# Substitutions in a minibinder against a DUF4760 protein

The binder covers a largely helical surface on a DUF4760 domain-containing protein from Rhodospirillales, running from a hydrophobic stretch near the N-terminus, past several aromatic side chains, to a polar, charged patch.

Target sequence: MSGNLILWIAAVTAIFTAYQFRNRILERAWRFYLRRASDEQLEKAVRLQYEAYERDRRSFSLEGLDWLLEMSRYLSHIWSGKLCIARECHGSDYSEPVRQALEKKEKLNSAILEFWQNAEKHLTYEINRRKYFNP

Starting binder, with 78 residues in three helices: SDDAFEEAFESLSEEDFDKARELLVEMENAKSPKDFAKALLKLLKIYVKAEEENGNTEGAEALLKEAKALEDAIKILE

Backbone model:
Amino acid sequence: MSGNLILWIAAVTAIFTAYQFRNRILERAWRFYLRRASDEQLEKAVRLQYEAYERDRRSFSLEGLDWLLEMSRYLSHIWSGKLCIARECHGSDYSEPVRQALEKKEKLNSAILEFWQNAEKHLTYEINRRKYFNP
Amino acid sequence: SDDAFEEAFESLSEEDFDKARELLVEMENAKSPKDFAKALLKLLKIYVKAEEENGNTEGAEALLKEAKALEDAIKILE
Repeated sequence: MSGNLILWIAAVTAIFTAYQFRNRILERAWRFYLRRASDEQLEKAVRLQYEAYERDRRSFSLEGLDWLLEMSRYLSHIWSGKLCIARECHGSDYSEPVRQALEKKEKLNSAILEFWQNAEKHLTYEINRRKYFNP
Repeated sequence: SDDAFEEAFESLSEEDFDKARELLVEMENAKSPKDFAKALLKLLKIYVKAEEENGNTEGAEALLKEAKALEDAIKILE
């Protein structure tokens, strides 16, 4: 068998094997990605996935929705903590520019928390709806 | 689990983090082994860079070896 043919067969085999195990590869690749996320990076990544869901709800399986719900709960927990700390630790004697920045950050964190709390409610409803009406 | 805290990893750059997410989605939606492999190769290169920046030389070398093998396979088919 020619060396070129052997190399071609090896290449096809390698690529086909990667595809055969694509779900396992994806699971590990997502785990690597998520382990390196800051809170803000994670929120951005999950928000983009939730926005993709909102654009085409049928494109997400129950497994995909379960993941979105798990992430929504986690993000709600994280941002609840951020908002609680901001309210407990802020001083009243900051300069006006500093005080305005802190108020802007608190408003942003509050909006993010509300977004994920609402996403939790919606996803819980949608998952239950699919399980009940599409056995 | 607490595995992320057992290994103190630096976050990816914002650009690489966004690109990695797009590649992961591309891999999920890939319709052929070749398209999957091409997206995976690009992702592995980002992950090699990440491991190098975090000082995980052993992890970076393992990922690089996989990336080189995959790249060679893709080039043979092109």

All structures and binding changes here are computed, so experiments could tell a different story. Each round alters the template, the best design so far. Residues belong to the binder unless assigned to the target.

## Val25 to Ala

Val25, in helix 1, only grazes target Gln49. What happens when it shrinks to Ala?

Computed binding falls sharply, and the binder cannot be placed reliably. So light a contact does not explain the loss.

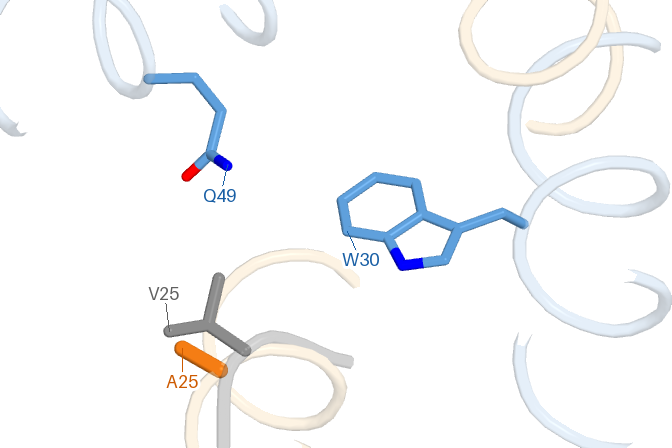
Val25 to Ala, overlaid on the earlier pose near target Trp30 and Gln49, with the old side chain gray, the new orange and target residues blue. Each close-up shows one of several predicted models, with close polar atoms joined by dashes; the text follows the consensus of the predictions, so the two can differ.

## Phe17 to His and Glu51 to Arg

Phe17, in helix 1, rests against target Tyr33, Ala37 and Gln41. Glu51, in helix 2, touches target Phe32 and forms a salt bridge with target Arg36. How do His and Arg compare?

They bring a large predicted loss. His17 keeps those neighbors, but Arg51 loses the bridge. Charge reversal is a plausible cause, though the pair's effects cannot be separated.

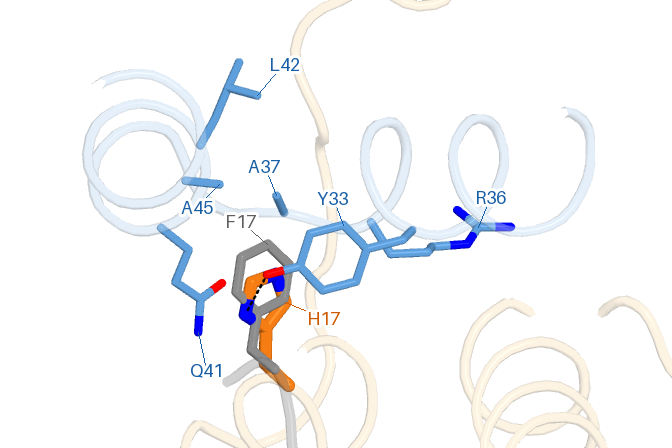
Phe17 to His near target Tyr33, Ala37 and Gln41.

## Phe9 to Glu and Ala37 to Leu

Phe9, in helix 1, lies against target Arg36, and Ala37, in helix 2, against target Ile15. What do Glu and Leu do here?

Computed binding goes down. Leu37 adds target Ala18, but Glu9 has no lasting partner and Pro33 leaves target Ile15. Lost aromatic packing or crowding by Leu could be responsible.

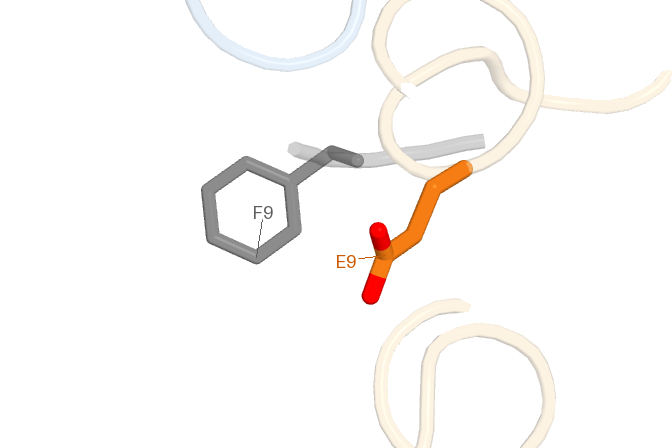
Phe9 to Glu, with the old binder overlaid on the new pose and no target residue close enough to draw.

## Leu24 to His and Lys34 to Arg

Leu24, in helix 1, nestles among target Ala29, Trp30 and Tyr33, while Lys34, in helix 2, brushes target Ile15. What follows from these substitutions?

The predicted loss is large. His24 loses target Tyr33, Glu28 stops packing against target Trp30, and Arg34 remains peripheral. A polar ring may suit this hydrophobic patch poorly, but His24 is not tested alone.

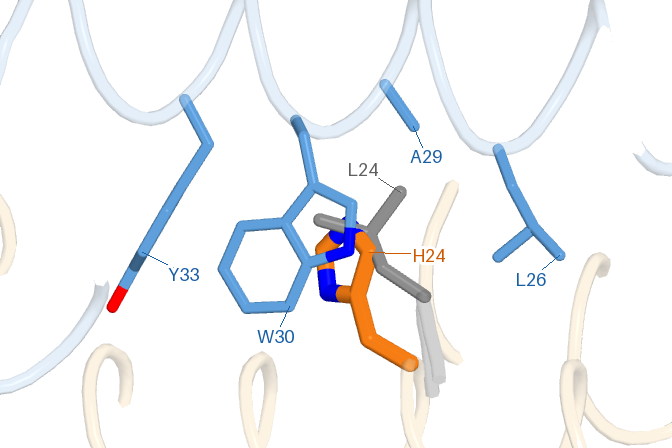
Leu24 to His among target Ala29, Trp30 and Tyr33.

## Arg21 to Lys and Tyr47 to His

Arg21, in helix 1, contacts target Tyr33, Ala45 and Leu48. Tyr47, in helix 2, covers target Ala29 and Phe32 and hydrogen-bonds to that alanine's backbone. How do Lys and His fare?

Computed binding drops steeply, and no dependable pose emerges. The shorter His might miss the backbone bond, but either substitution could be at fault.

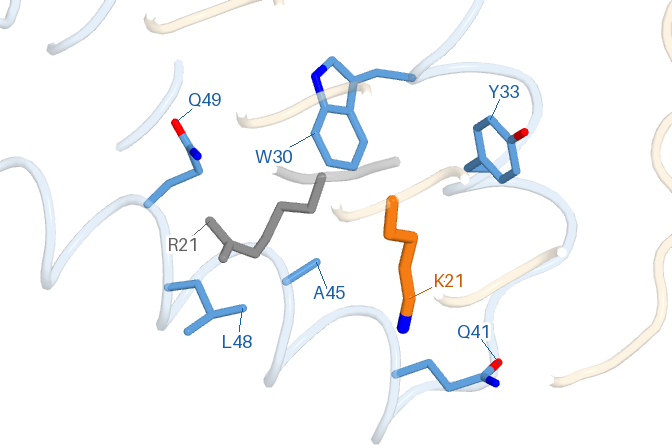
Arg21 to Lys near target Tyr33, Ala45 and Leu48.

## Glu28 to Gln

Glu28, in helix 1, meets target Leu26 and Trp30, hydrogen-bonding to the latter. What does neutral Gln change?

Computed binding stays about level. Gln28 keeps these contacts and adds a hydrogen bond to target Gln49, while Phe17 loses its backbone bond to target Tyr33. The charge appears dispensable.

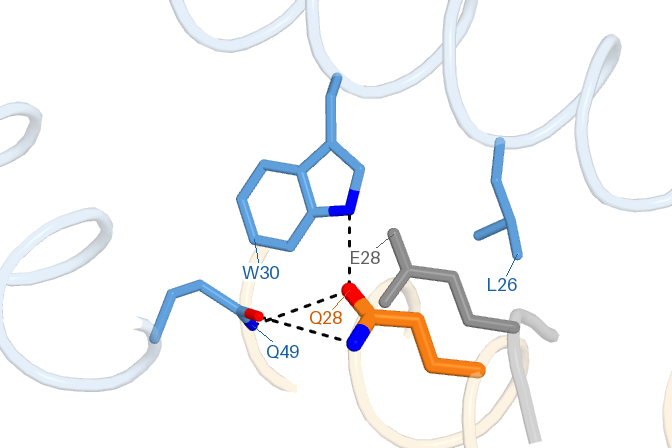
Glu28 to Gln beside target Leu26, Trp30 and Gln49.

## Glu51 to Gln

What does the same swap do at Glu51, the partner of target Phe32 and Arg36?

It causes a large predicted loss. Gln51 holds neither partner, the binder shifts, and Glu14 and Phe17 lose contacts with target Gln41. The salt bridge probably anchors the pose.

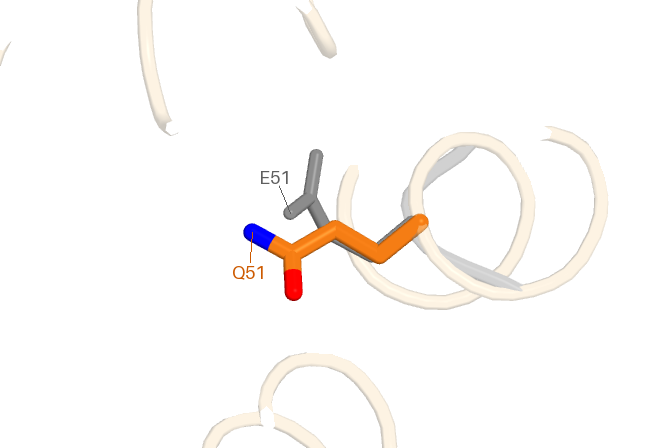
Glu51 to Gln, with the old binder overlaid on the new pose and no target residue within drawing range.

## Glu14 to Asp and Ile76 to Glu

Glu14, in helix 1, hydrogen-bonds to target Gln41 and pairs with target Lys44. Ile76, in helix 3, leans on target Leu7, Trp8 and Ala11. What comes of changing both?

Predicted binding hardly moves. Asp14 keeps the hydrogen bond without the salt bridge, and Glu76 retains the packing, perhaps through its methylene groups.

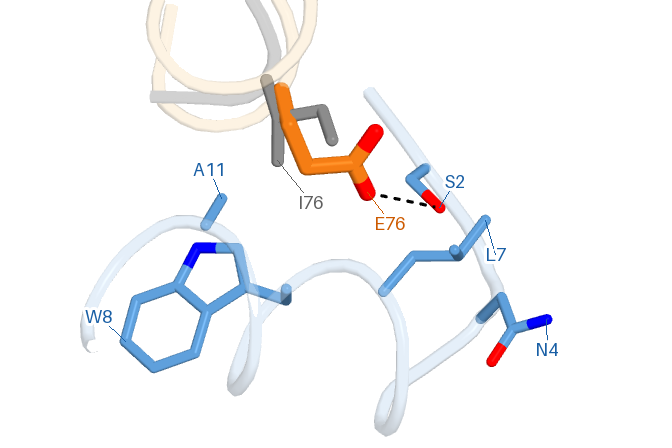
Ile76 to Glu beside target Leu7, Trp8 and Ala11.

## Arg21 to Gly and Glu28 to Gln

Arg21 reaches target Tyr33, Ala45 and Leu48, and Glu28 target Leu26 and Trp30. What if they become Gly and Gln?

Computed binding goes up, and both substitutions enter the template. Gly21 makes little contact, the binder shifts, and Phe5 and Glu6 reach target Phe32, with Glu6 also bridging to target Arg35. Since Gln28 alone made little difference, removing Arg21 likely matters, perhaps by relieving crowding or repulsion from target Lys44.

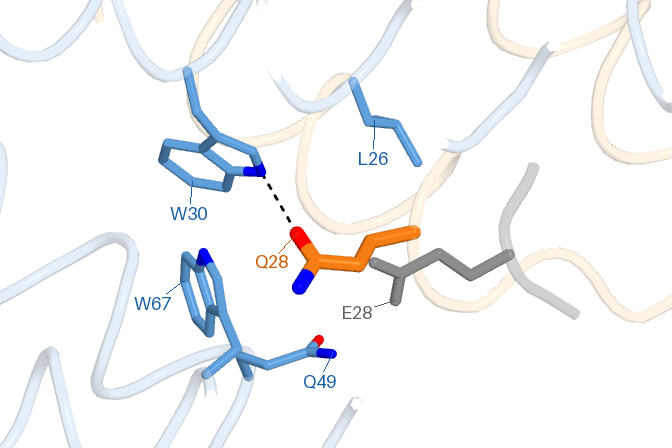
Glu28 to Gln among target Leu26, Trp30, Gln49 and Trp67.

## Gln28 to Tyr

Gln28 now sits against target Leu26 and Gln49 and hydrogen-bonds to target Trp30. How does Tyr compare?

A large predicted loss follows. Tyr28 preserves the packing but lacks the hydrogen bond that both Glu and Gln make, suggesting that this bond is important.

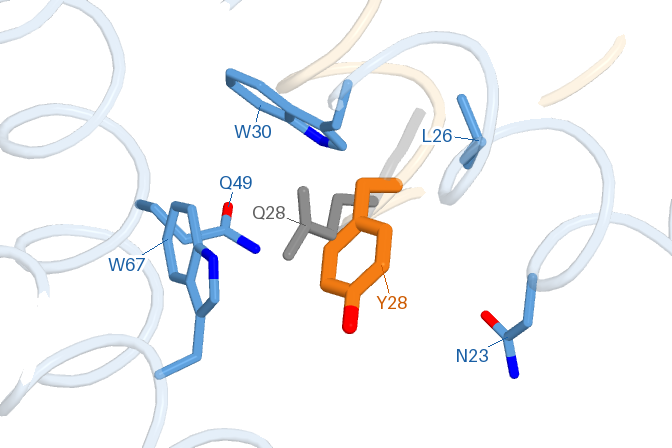
Gln28 to Tyr near target Leu26, Trp30 and Gln49.

## Glu14 to Gln

In this template, Glu14 forms a salt bridge with target Arg36 and a hydrogen bond with target Gln41. What happens with Gln?

The predicted gain is large, and Gln14 joins the template. It makes a backbone hydrogen bond with target Gln41. Phe17 regains its bond to target Tyr33 and Ala20 its packing there, while Phe5 and Glu6 release their recent contacts. Losing the bridge may free helix 1 to settle more favorably.

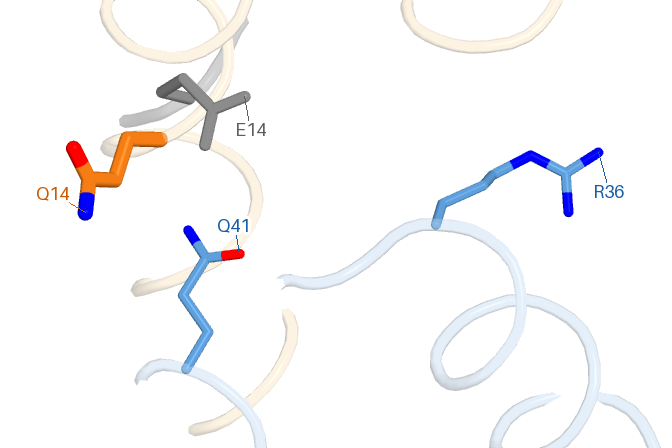
Glu14 to Gln beside target Arg36 and Gln41.

## Val25 to Ala and Tyr47 to Leu

Val25 now touches target Leu48 and Gln49, while Tyr47 still engages target Ala29 and Phe32. What do Ala and Leu bring?

Computed binding goes far down. Ala25 trades target Leu48 for target Trp30, and Leu47, lacking the ring and hydroxyl, makes no stable contact. Both changes may contribute.

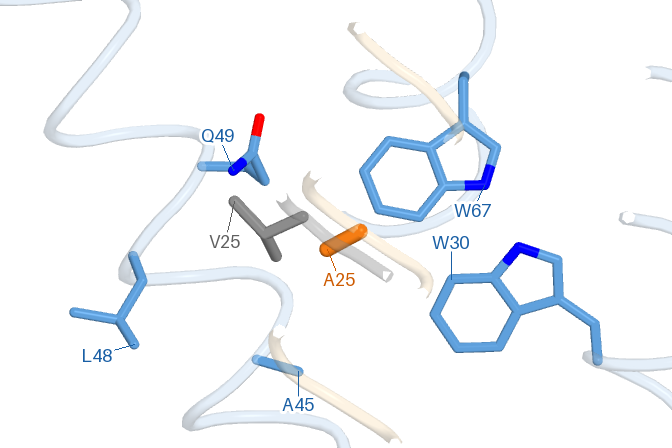
Val25 to Ala near target Trp30, Leu48 and Gln49.

## Glu51 to Lys

Glu51 still meets target Phe32 and Arg36. What is the effect of Lys?

The result is a steep predicted loss. Lys51 engages neither, and the backbone bonds of Gln14 and Phe17 to the target disappear. Repulsion from target Arg36 may compound the missing bridge.

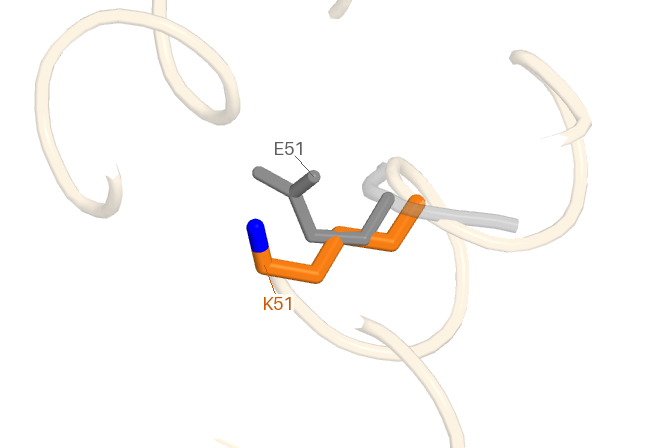
Glu51 to Lys, with the old binder overlaid on the new pose and no target residue near enough to show.

## Glu51 to Ile

How does hydrophobic Ile fare in place of Glu51, beside target Phe32 and Arg36?

Computed binding declines, though less than with Lys. Ile51 finds no steady partner, which again points to a need for the acid.

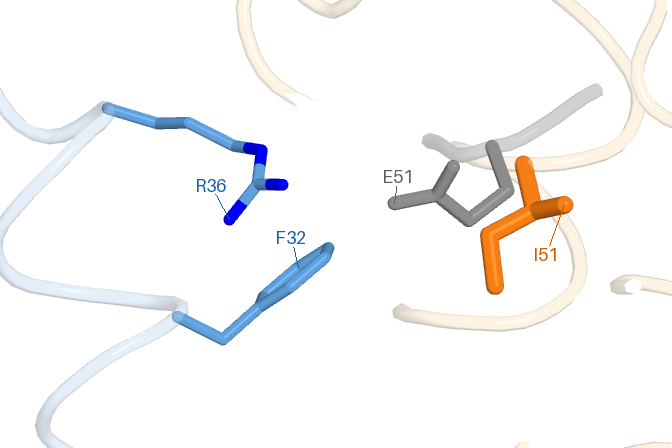
Glu51 to Ile near target Phe32 and Arg36.

## Val25 to Ile and Ser32 to Ile

Val25 contacts target Leu48 and Gln49, and Ser32, in a loop, skims target Tyr19. What if both become Ile?

Predicted binding falls heavily. Ile25 swaps target Gln49 for target Trp30, against which Gln28 no longer packs, and Ile32 stays marginal. Extra bulk may displace helix 1, or the loop may suffer without Ser.

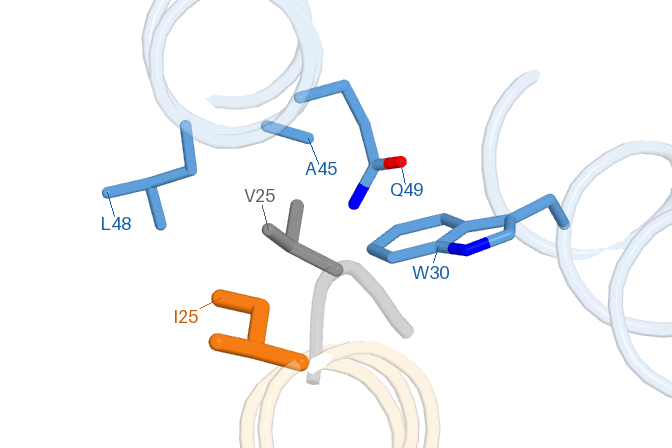
Val25 to Ile among target Trp30, Leu48 and Gln49.

## Ile76 to Met

Ile76 lies against target Leu7, Trp8 and Ala11. What does flexible Met change?

Computed binding is essentially unchanged, and the template keeps Ile. Met76 has the same neighbors, as Glu did, suggesting a tolerant position.

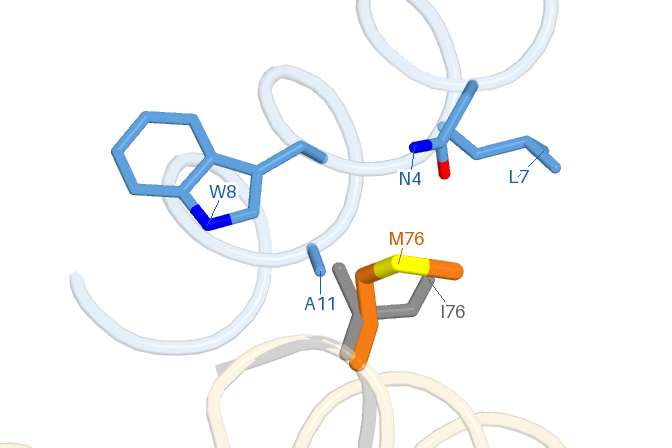
Ile76 to Met beside target Leu7, Trp8 and Ala11.

## What the predictions favor

The best design carries Glu14 to Gln, Arg21 to Gly and Glu28 to Gln, with a confidently modelled interface and a large predicted gain over the start.

Its sequence: SDDAFEEAFESLSQEDFDKAGELLVEMQNAKSPKDFAKALLKLLKIYVKAEEENGNTEGAEALLKEAKALEDAIKILE

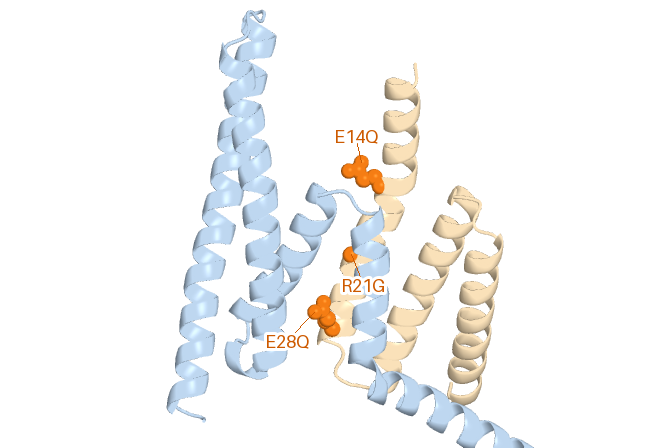
The final complex, with the target pale blue, the binder pale orange and side chains that differ from the start as orange spheres.

The predictions favor hydrophobic and aromatic side chains around target Ala29, Trp30, Phe32 and Tyr33. Phe17, Leu24 and Tyr47 supply them, although each is changed only alongside another residue. Pro33, Phe36, Ala73 and Leu77 cover the target's N-terminal region but remain untested.

The clearest preference is for Glu51 opposite target Arg36. The models also favor Val25, a side chain at 28 that hydrogen-bonds to target Trp30, tiny Gly21 alongside Gln28 and, in that setting, neutral Gln14. Position 76 accepts varied chemistry. To preserve predicted binding, avoid neutral or positive residues at 51, Tyr at 28 and Ala at 25.